# Single mutations in a minibinder designed against a carboxyltransferase domain-containing protein

Target sequence: MQRARCYLLGESAVVLELEPPVTLASQKRIWRLTQRLSDMEGIAEVIPGMNNITVVLLEPENKALDAIERLQRWWEESEALEPESRHITIPVVYGGSAGPDLGVVAQHCGMRERDVVELHSSIDYVVWFLGFQPGFPYLGGLPERLATPRRGEPRLSVPAGSVGIGGSQTGIYPLATPGGWQLIGHTPLRLFDPTRDAPVLLAPGDTVRFVPQKEGVC

Starting binder, 63 residues: MELSEVYEELSKALKEAKETGNEEKFIEVFDKYWKIANELGSEAAFFILEYFLNRFYMEVIKR

In silico complex, binder last:
């Protein structure tokens, strides 16, 4: 069993962090814990991450130590969440104005832009967790060859639907926002739509394949 | 670099920006830690930074 540690983060949050490696088994337990915590009173926000979970408290004063003890206990009690897995294809226009950093990624990785696109779109990724924005998927499975550091300075405006690489991760920005990931493409697919019965398209455990599309018409 | 320090400074700067409109302090703190996170390759720091960047945009810029 991976060791876990809990600690304070700033004045209002508590973190549970697992030692490496990141595994599907540990992520499934994080999924369960996230689900349990999201329904609890006194919690402002639950932010699942890669081998970690951050819990933002509504009333942090002297409750942080109690929260640490409870978080550790809940982790030890957590069973894996076994979600129903779906396979979702996501159409992507790569490069050009849709993916302004594709050249940067290609140069960093020592391959042609078309090779980046071919490799990136050849993988069935797994949704490890959703976070950051409603519906933002942190996908597992990015080949190490494609790992690229974040931009030196984030963009102030990343279009909704932008597909990016940040470090060893890939994902899609559901909403327009500032962001520091390298943008390699764009999808017209709406990952978050509050008018749907299920507003968030992707869920942890889903598999995702990116499908290159030809650029649009004039 | 201590992750609790990153969180605390960004949280304080965000609160100040929300209350007074002083966006420049948040940007200064954010840029400092973004540069350090890039130099260290710290995914944990990036997660905190990206969390606060989104909050700054949603709660201060777009409010």
């Amino acid at each position: 069993m991976q060791r876990a540690r809990c600690y304070l983060l700033g004045e209002s949050a508590v973190v549970l962090e697992l030692e490496p490696p990141v595994t599907l088994a540990s992520q499934k337990r994080i999924w369960r814990l996230t689900q349990r915590l999201s329904d609890m009173e006194g919690i402002a926000e639950v932010i699942p991450g890669m081998n970690n979970i951050t819990v933002v408290l509504l009333e942090p004063e002297n409750k942080a130590l109690d929260a640490i003890e409870r978080l550790q206990r809940w982790w030890e009690e957590s069973e894996a969440l076994e979600p129903e897995s779906r396979h979702i294809t996501i159409p992507v226009v790569y490069g050009g104005s849709a993916g302004p950093d594709l050249g940067v990624v290609a140069q960093h990785c020592g391959m042609r832009e078309r090779d980046v696109v071919e490799l990136h779109s050849s993988i069935d990724y797994v949704v490890w967790f959703l976070g950051f924005q409603p519906g933002f998927p942190y996908l597992g499975g990015l080949p190490e060859r494609l790992a690229t550091p974040r931009r030196g300075e984030p963009r102030l405006s990343v279009p909704a639907g932008s597909v990016g690489i940040g470090g060893s991760q890939t994902g899609i920005y559901p909403l327009a926002t500032p962001g520091g990931w390298q943008l390699i493409g764009h999808t017209p697919l709406r990952l978050f739509d509050p008018t749907r019965d299920a507003p968030v398209l992707l869920a942890p455990g889903d598999t995702v394949r990116f499908v290159p599309q030809k650029e649009g018409v004039c | 670099m201590e992750l609790s320090e990153v969180y605390e400074e960004l949280s304080k700067a965000l609160k100040e920006a929300k209350e007074t409109g002083n966006e420049e302090k948040f940007i200064e703190v954010f840029d400092k830690y973004w540069k350090i996170a890039n130099e260290l390759g710290s995914e944990a720091a990036f997660f905190i930074l990206e969390y606060f960047l989104n909050r700054f945009y949603m709660e201060v810029i777009k409010r």

The site on the target spanned a strand surface bearing L9, E45 and I47 and the loops around F132, R150–P154 and T177–G180. Binder helix 1 lay near target L9 and G10, helix 2 followed the R150 loop, and helix 3 ran across the site.

Every structure and binding outcome here was computed, with no experimental measurement. Each design added one mutation to the incumbent, the best design up to that point, and was compared with it.

## 1. F46E

F46E, in binder helix 3, scored below the incumbent. The phenylalanine had rested against target R150. Glutamate might have paired with that arginine, but the model could not place the variant reliably. A charge was apparently a poor substitute for nonpolar contact here.

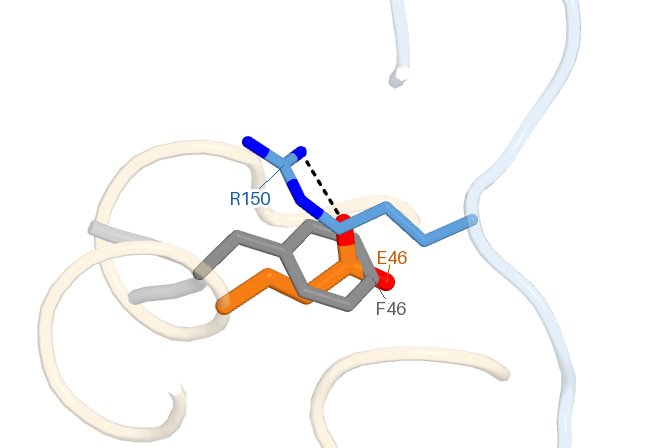
F46E beside target R150, with the old side chain gray, the new one orange and target residues blue. Only one of the repeated predictions is pictured each time, with dashes for its possible hydrogen bonds; the discussion ignores those that don't recur across predictions.

## 2. E50M

The model rated E50M, also in helix 3, less likely to bind. The glutamate had touched target F132 and formed a salt bridge with target R150. Methionine cannot supply that charge pairing, which may explain why no dependable pose emerged.

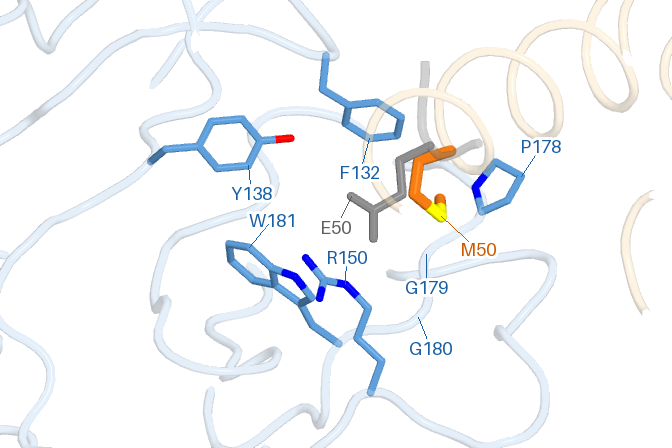
E50M among target F132, Y138, R150, P178–G180 and W181.

## 3. Y51R

Y51R, in helix 3, scored level with the incumbent and was not kept. The tyrosine had hydrogen-bonded to target E45 and lain against target I47. Arginine formed a salt bridge with E45 and still touched I47, seemingly an even trade of one polar interaction for another.

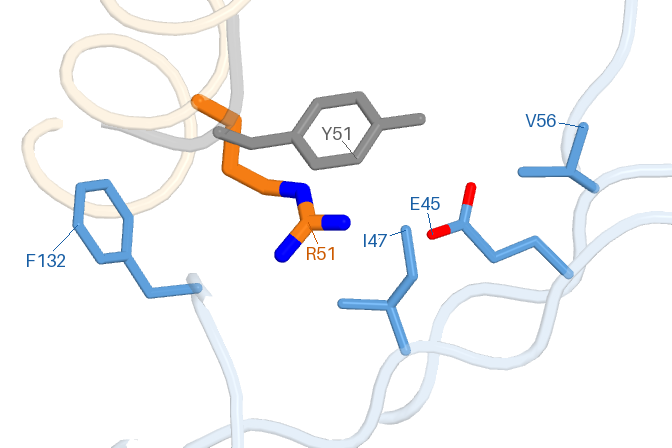
Y51R with target E45, I47, V56 and F132.

## 4. E50K

E50K scored below the incumbent. Lysine put a positive charge where the binder's glutamate had paired with target R150, and the binding arrangement became uncertain. Repulsion may have contributed, although the methionine result suggested that losing the acid was enough.

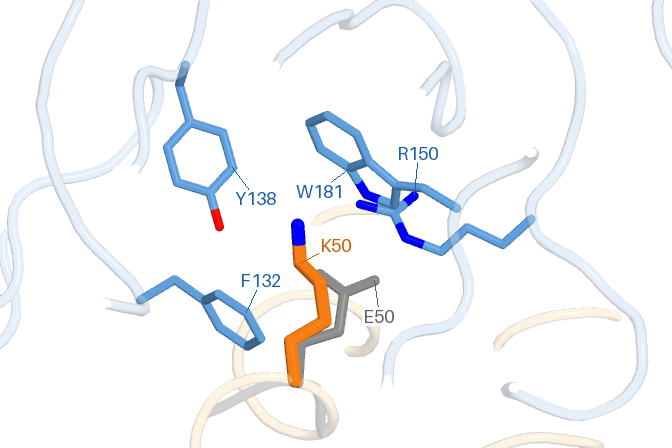
E50K, laid onto the earlier design's pose, with target F132, Y138, R150 and W181.

## 5. F47L

With F47L in helix 3, the predicted likelihood of binding stayed about the same, and the incumbent stood. The ring had touched target G49, F129 and Y138, whereas the smaller leucine reached only Y138. Binder E50 gained a hydrogen bond to target W181, perhaps offsetting the loss.

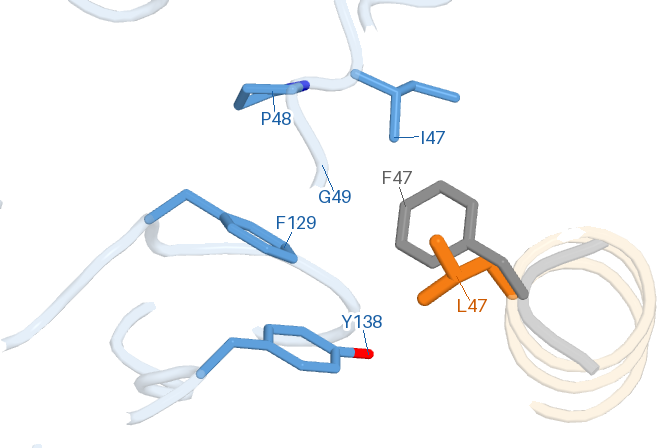
F47L with target I47, P48, G49, F129 and Y138.

## 6. E8D

E8D, in helix 1, made no appreciable difference to the score and was set aside. Both acids touched target G10, so this contact did not appear to need the longer side chain.

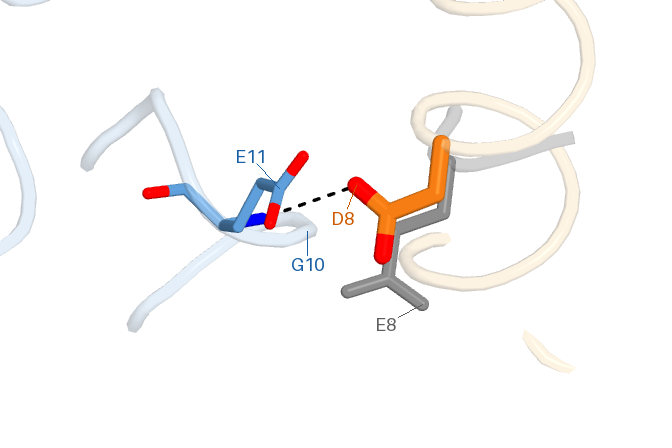
E8D beside target G10 and E11.

## 7. F46W

By the model, F46W was less likely to bind. Tryptophan preserved the aromatic character of the side chain next to target R150, yet the complex could not be predicted with confidence. Its larger ring system may have been too bulky for the space.

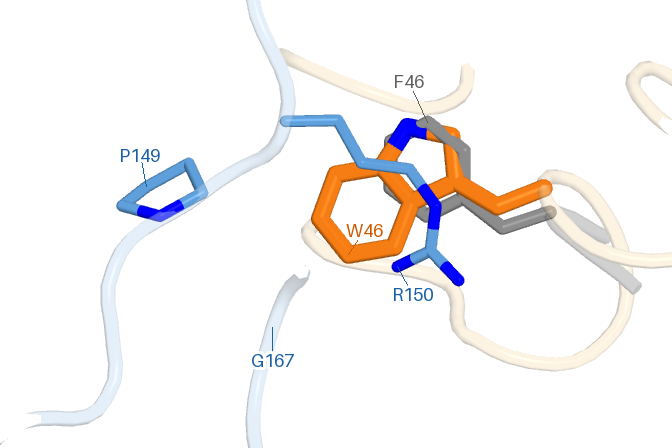
F46W with target P149, R150 and G167.

## 8. F30Y

F30Y, in helix 2, fell below the incumbent in score. The phenylalanine had sat against target P154, and adding a hydroxyl left the binder without a reliable placement. The hydroxyl may have been crowded or lacked a polar partner, but the contacts did not establish why.

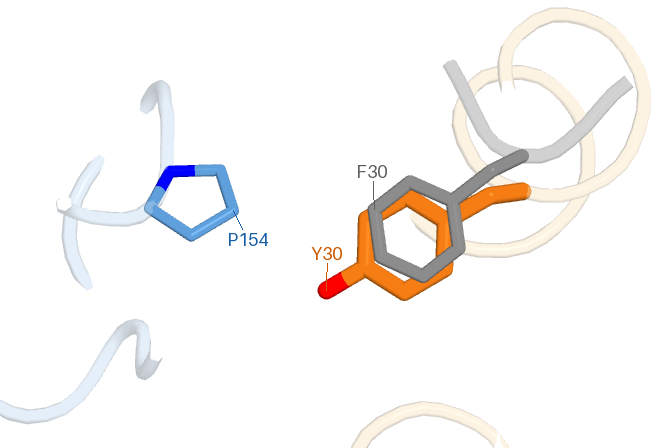
F30Y beside target P154.

## 9. N54S

N54S, in helix 3, roughly tied with the incumbent and was not adopted. The asparagine had hydrogen-bonded to target T177 and the backbone of target F132. Serine lost those bonds while still touching F132, suggesting that they contributed little.

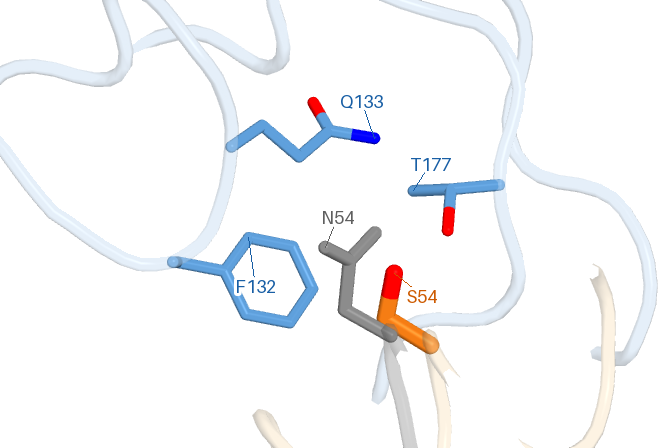
N54S with target F132, Q133 and T177.

## 10. E50F

The E50F design scored below the incumbent. A ring might have suited neighbouring target F132, but it removed the salt bridge to target R150, and no trustworthy pose was found. Flexible nonpolar, basic and aromatic replacements had now all fared worse, pointing to a need for the carboxylate.

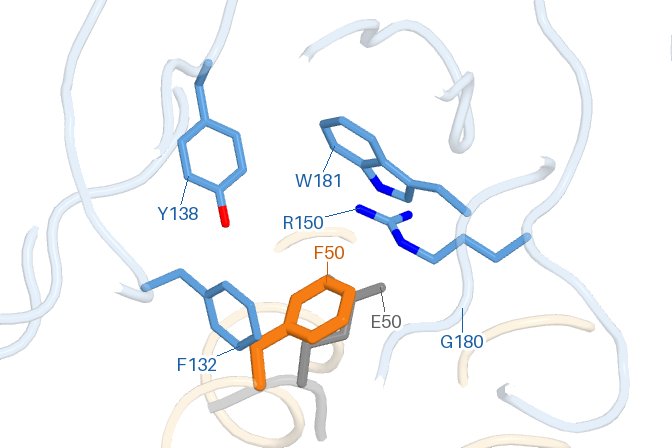
E50F among target F132, Y138, R150, G180 and W181.

## 11. E43Y

E43Y, in helix 3, lowered the modelled likelihood of binding. This glutamate had also formed a salt bridge with target R150, and with tyrosine the binder's position was unresolved. The arginine seemed to favor acids at both binder positions 43 and 50, although added bulk could also have mattered.

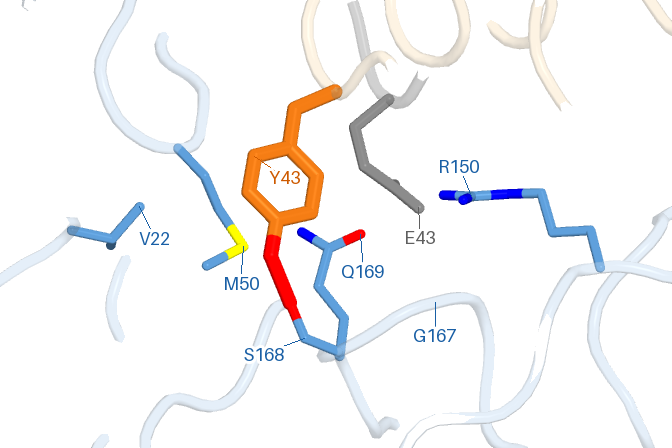
E43Y with target V22, M50, R150, G167, S168 and Q169.

## 12. F46L

F46L scored on a par with the incumbent, which was retained. Leucine maintained the contact with target R150, while binder N38 gained contact with that arginine and a hydrogen bond to its backbone. Alongside the glutamate and tryptophan results, this suggested that position 46 needed a moderately sized hydrophobic group, aromatic or not.

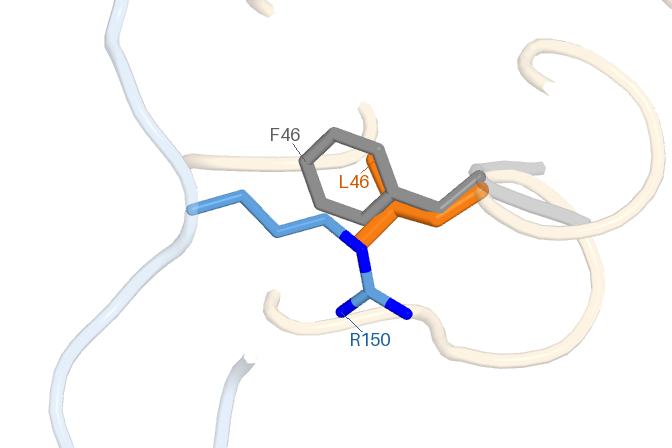
F46L beside target R150.

## 13. Y7W

Y7W, in helix 1, scored above the incumbent and replaced it. The tyrosine had touched only target L9, whereas tryptophan also reached target A13, T54 and V56. These strand residues offer nonpolar surface, including the threonine methyl group, and the broader ring probably covered it more fully.

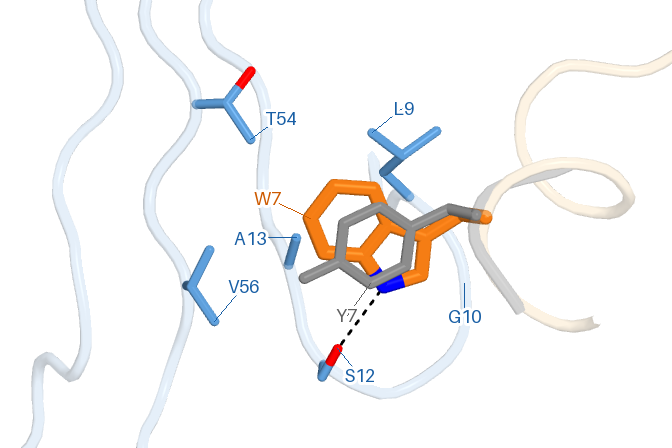
Y7W with target L9, G10, S12, A13, T54 and V56.

## 14. W34Y

W34Y, in helix 2, scored below the new incumbent, which carried Y7W. The tryptophan at 34 had contacted target R150, P154 and G180 and hydrogen-bonded to the backbone of target R151 and G152. Tyrosine kept the R151 bond and touched G152 and P154, but lost the rest. Although binder E50 gained contact with target F132, the smaller ring appeared to fill the space between the loops less well.

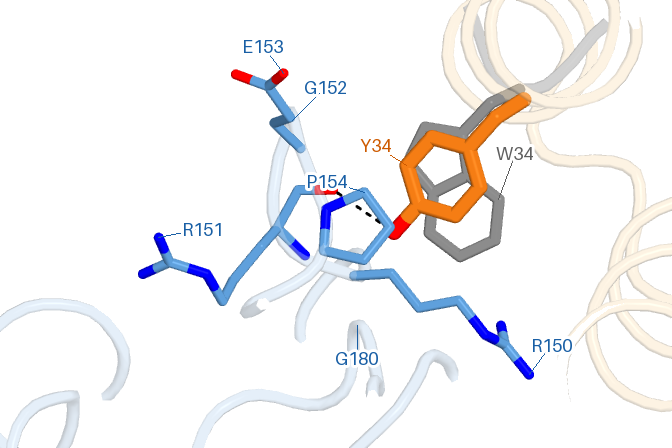
W34Y with target R150–P154 and G180.

## 15. N54F

The model judged N54F more likely to bind, and it joined Y7W in the incumbent. In the Y7W background, the asparagine had merely touched target F132. Phenylalanine extended that contact to target Q133, P134, L175 and T177, and binder E50 gained contact with F132. Together with the neutral serine result, this suggested that the largely hydrophobic patch rewarded coverage more than hydrogen bonding.

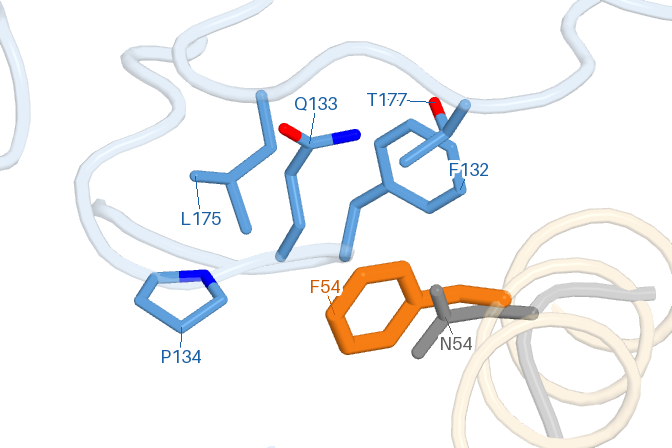
N54F with target F132, Q133, P134, L175 and T177.

## 16. E8N

E8N left the score essentially unchanged and was not carried forward. In the incumbent, the glutamate touched target G10 and E11 and hydrogen-bonded to the E11 backbone, which placed like charges close together. Asparagine preserved the contacts without the charge, while binder F54 lost contact with target L175. Any relief of repulsion was apparently small or offset.

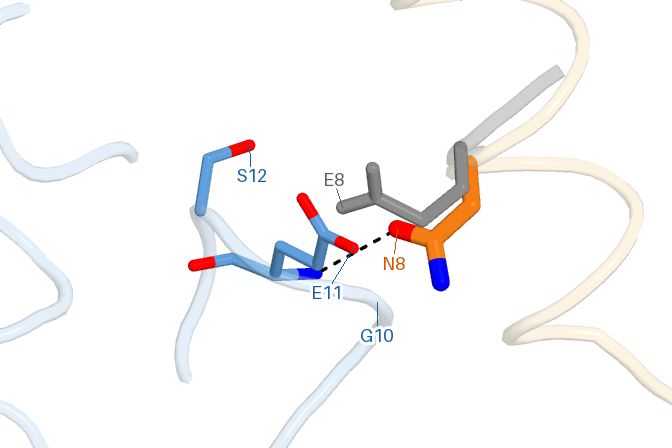
E8N beside target G10, E11 and S12.

## 17. N38Y

N38Y, in helix 2, scored above the incumbent and was kept. The asparagine's hydrogen bond to the backbone of target R151 gave way to a ring lying against R151 and G152. Binder F47 and Y51 also gained contact with target F132, while binder E50 lost it. Broader coverage of the loop probably outweighed the lost bond, though the shifts around F132 may have helped.

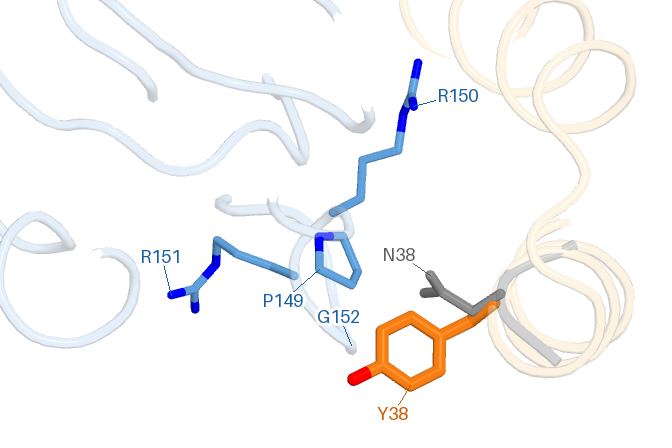
N38Y with target P149, R150, R151 and G152.

## The final design and what the target favors

The best design combined Y7W, N54F and N38Y. It scored far above the starting binder, and its interface was predicted with confidence.

Final binder: MELSEVWEELSKALKEAKETGNEEKFIEVFDKYWKIAYELGSEAAFFILEYFLFRFYMEVIKR

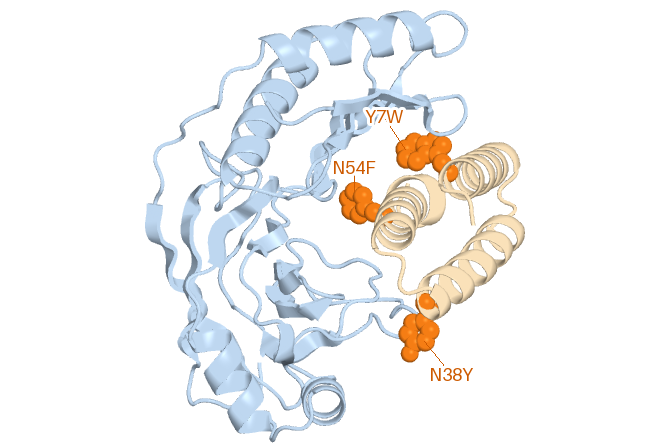
The final complex, with the target pale blue, the binder pale orange and the side chains that differ from the start shown as orange spheres.

The predictions favored a binder that surrounded target R150 with glutamates at positions 43 and 50 and a medium-sized hydrophobic residue, phenylalanine or leucine, at 46. Next to these, binder W34 fitted between the target's loops and bonded to the backbone, and binder F30 met target P154.

The predicted gains came from larger aromatic side chains: tryptophan at 7 over the target's L9 strand surface, phenylalanine at 54 on its F132–P134 and L175 patch, and tyrosine at 38 along its R151–G152 loop. Binder position 8 tolerated aspartate or asparagine, 47 leucine, and 51 arginine as a partner for target E45, all without gain. Binder I48, L53 and Y57 also made nonpolar contacts but were not varied.

The changes to avoid, by the model, were replacing either acid paired with target R150, putting glutamate or tryptophan at 46, adding a hydroxyl at 30, and shrinking the tryptophan at 34 to tyrosine.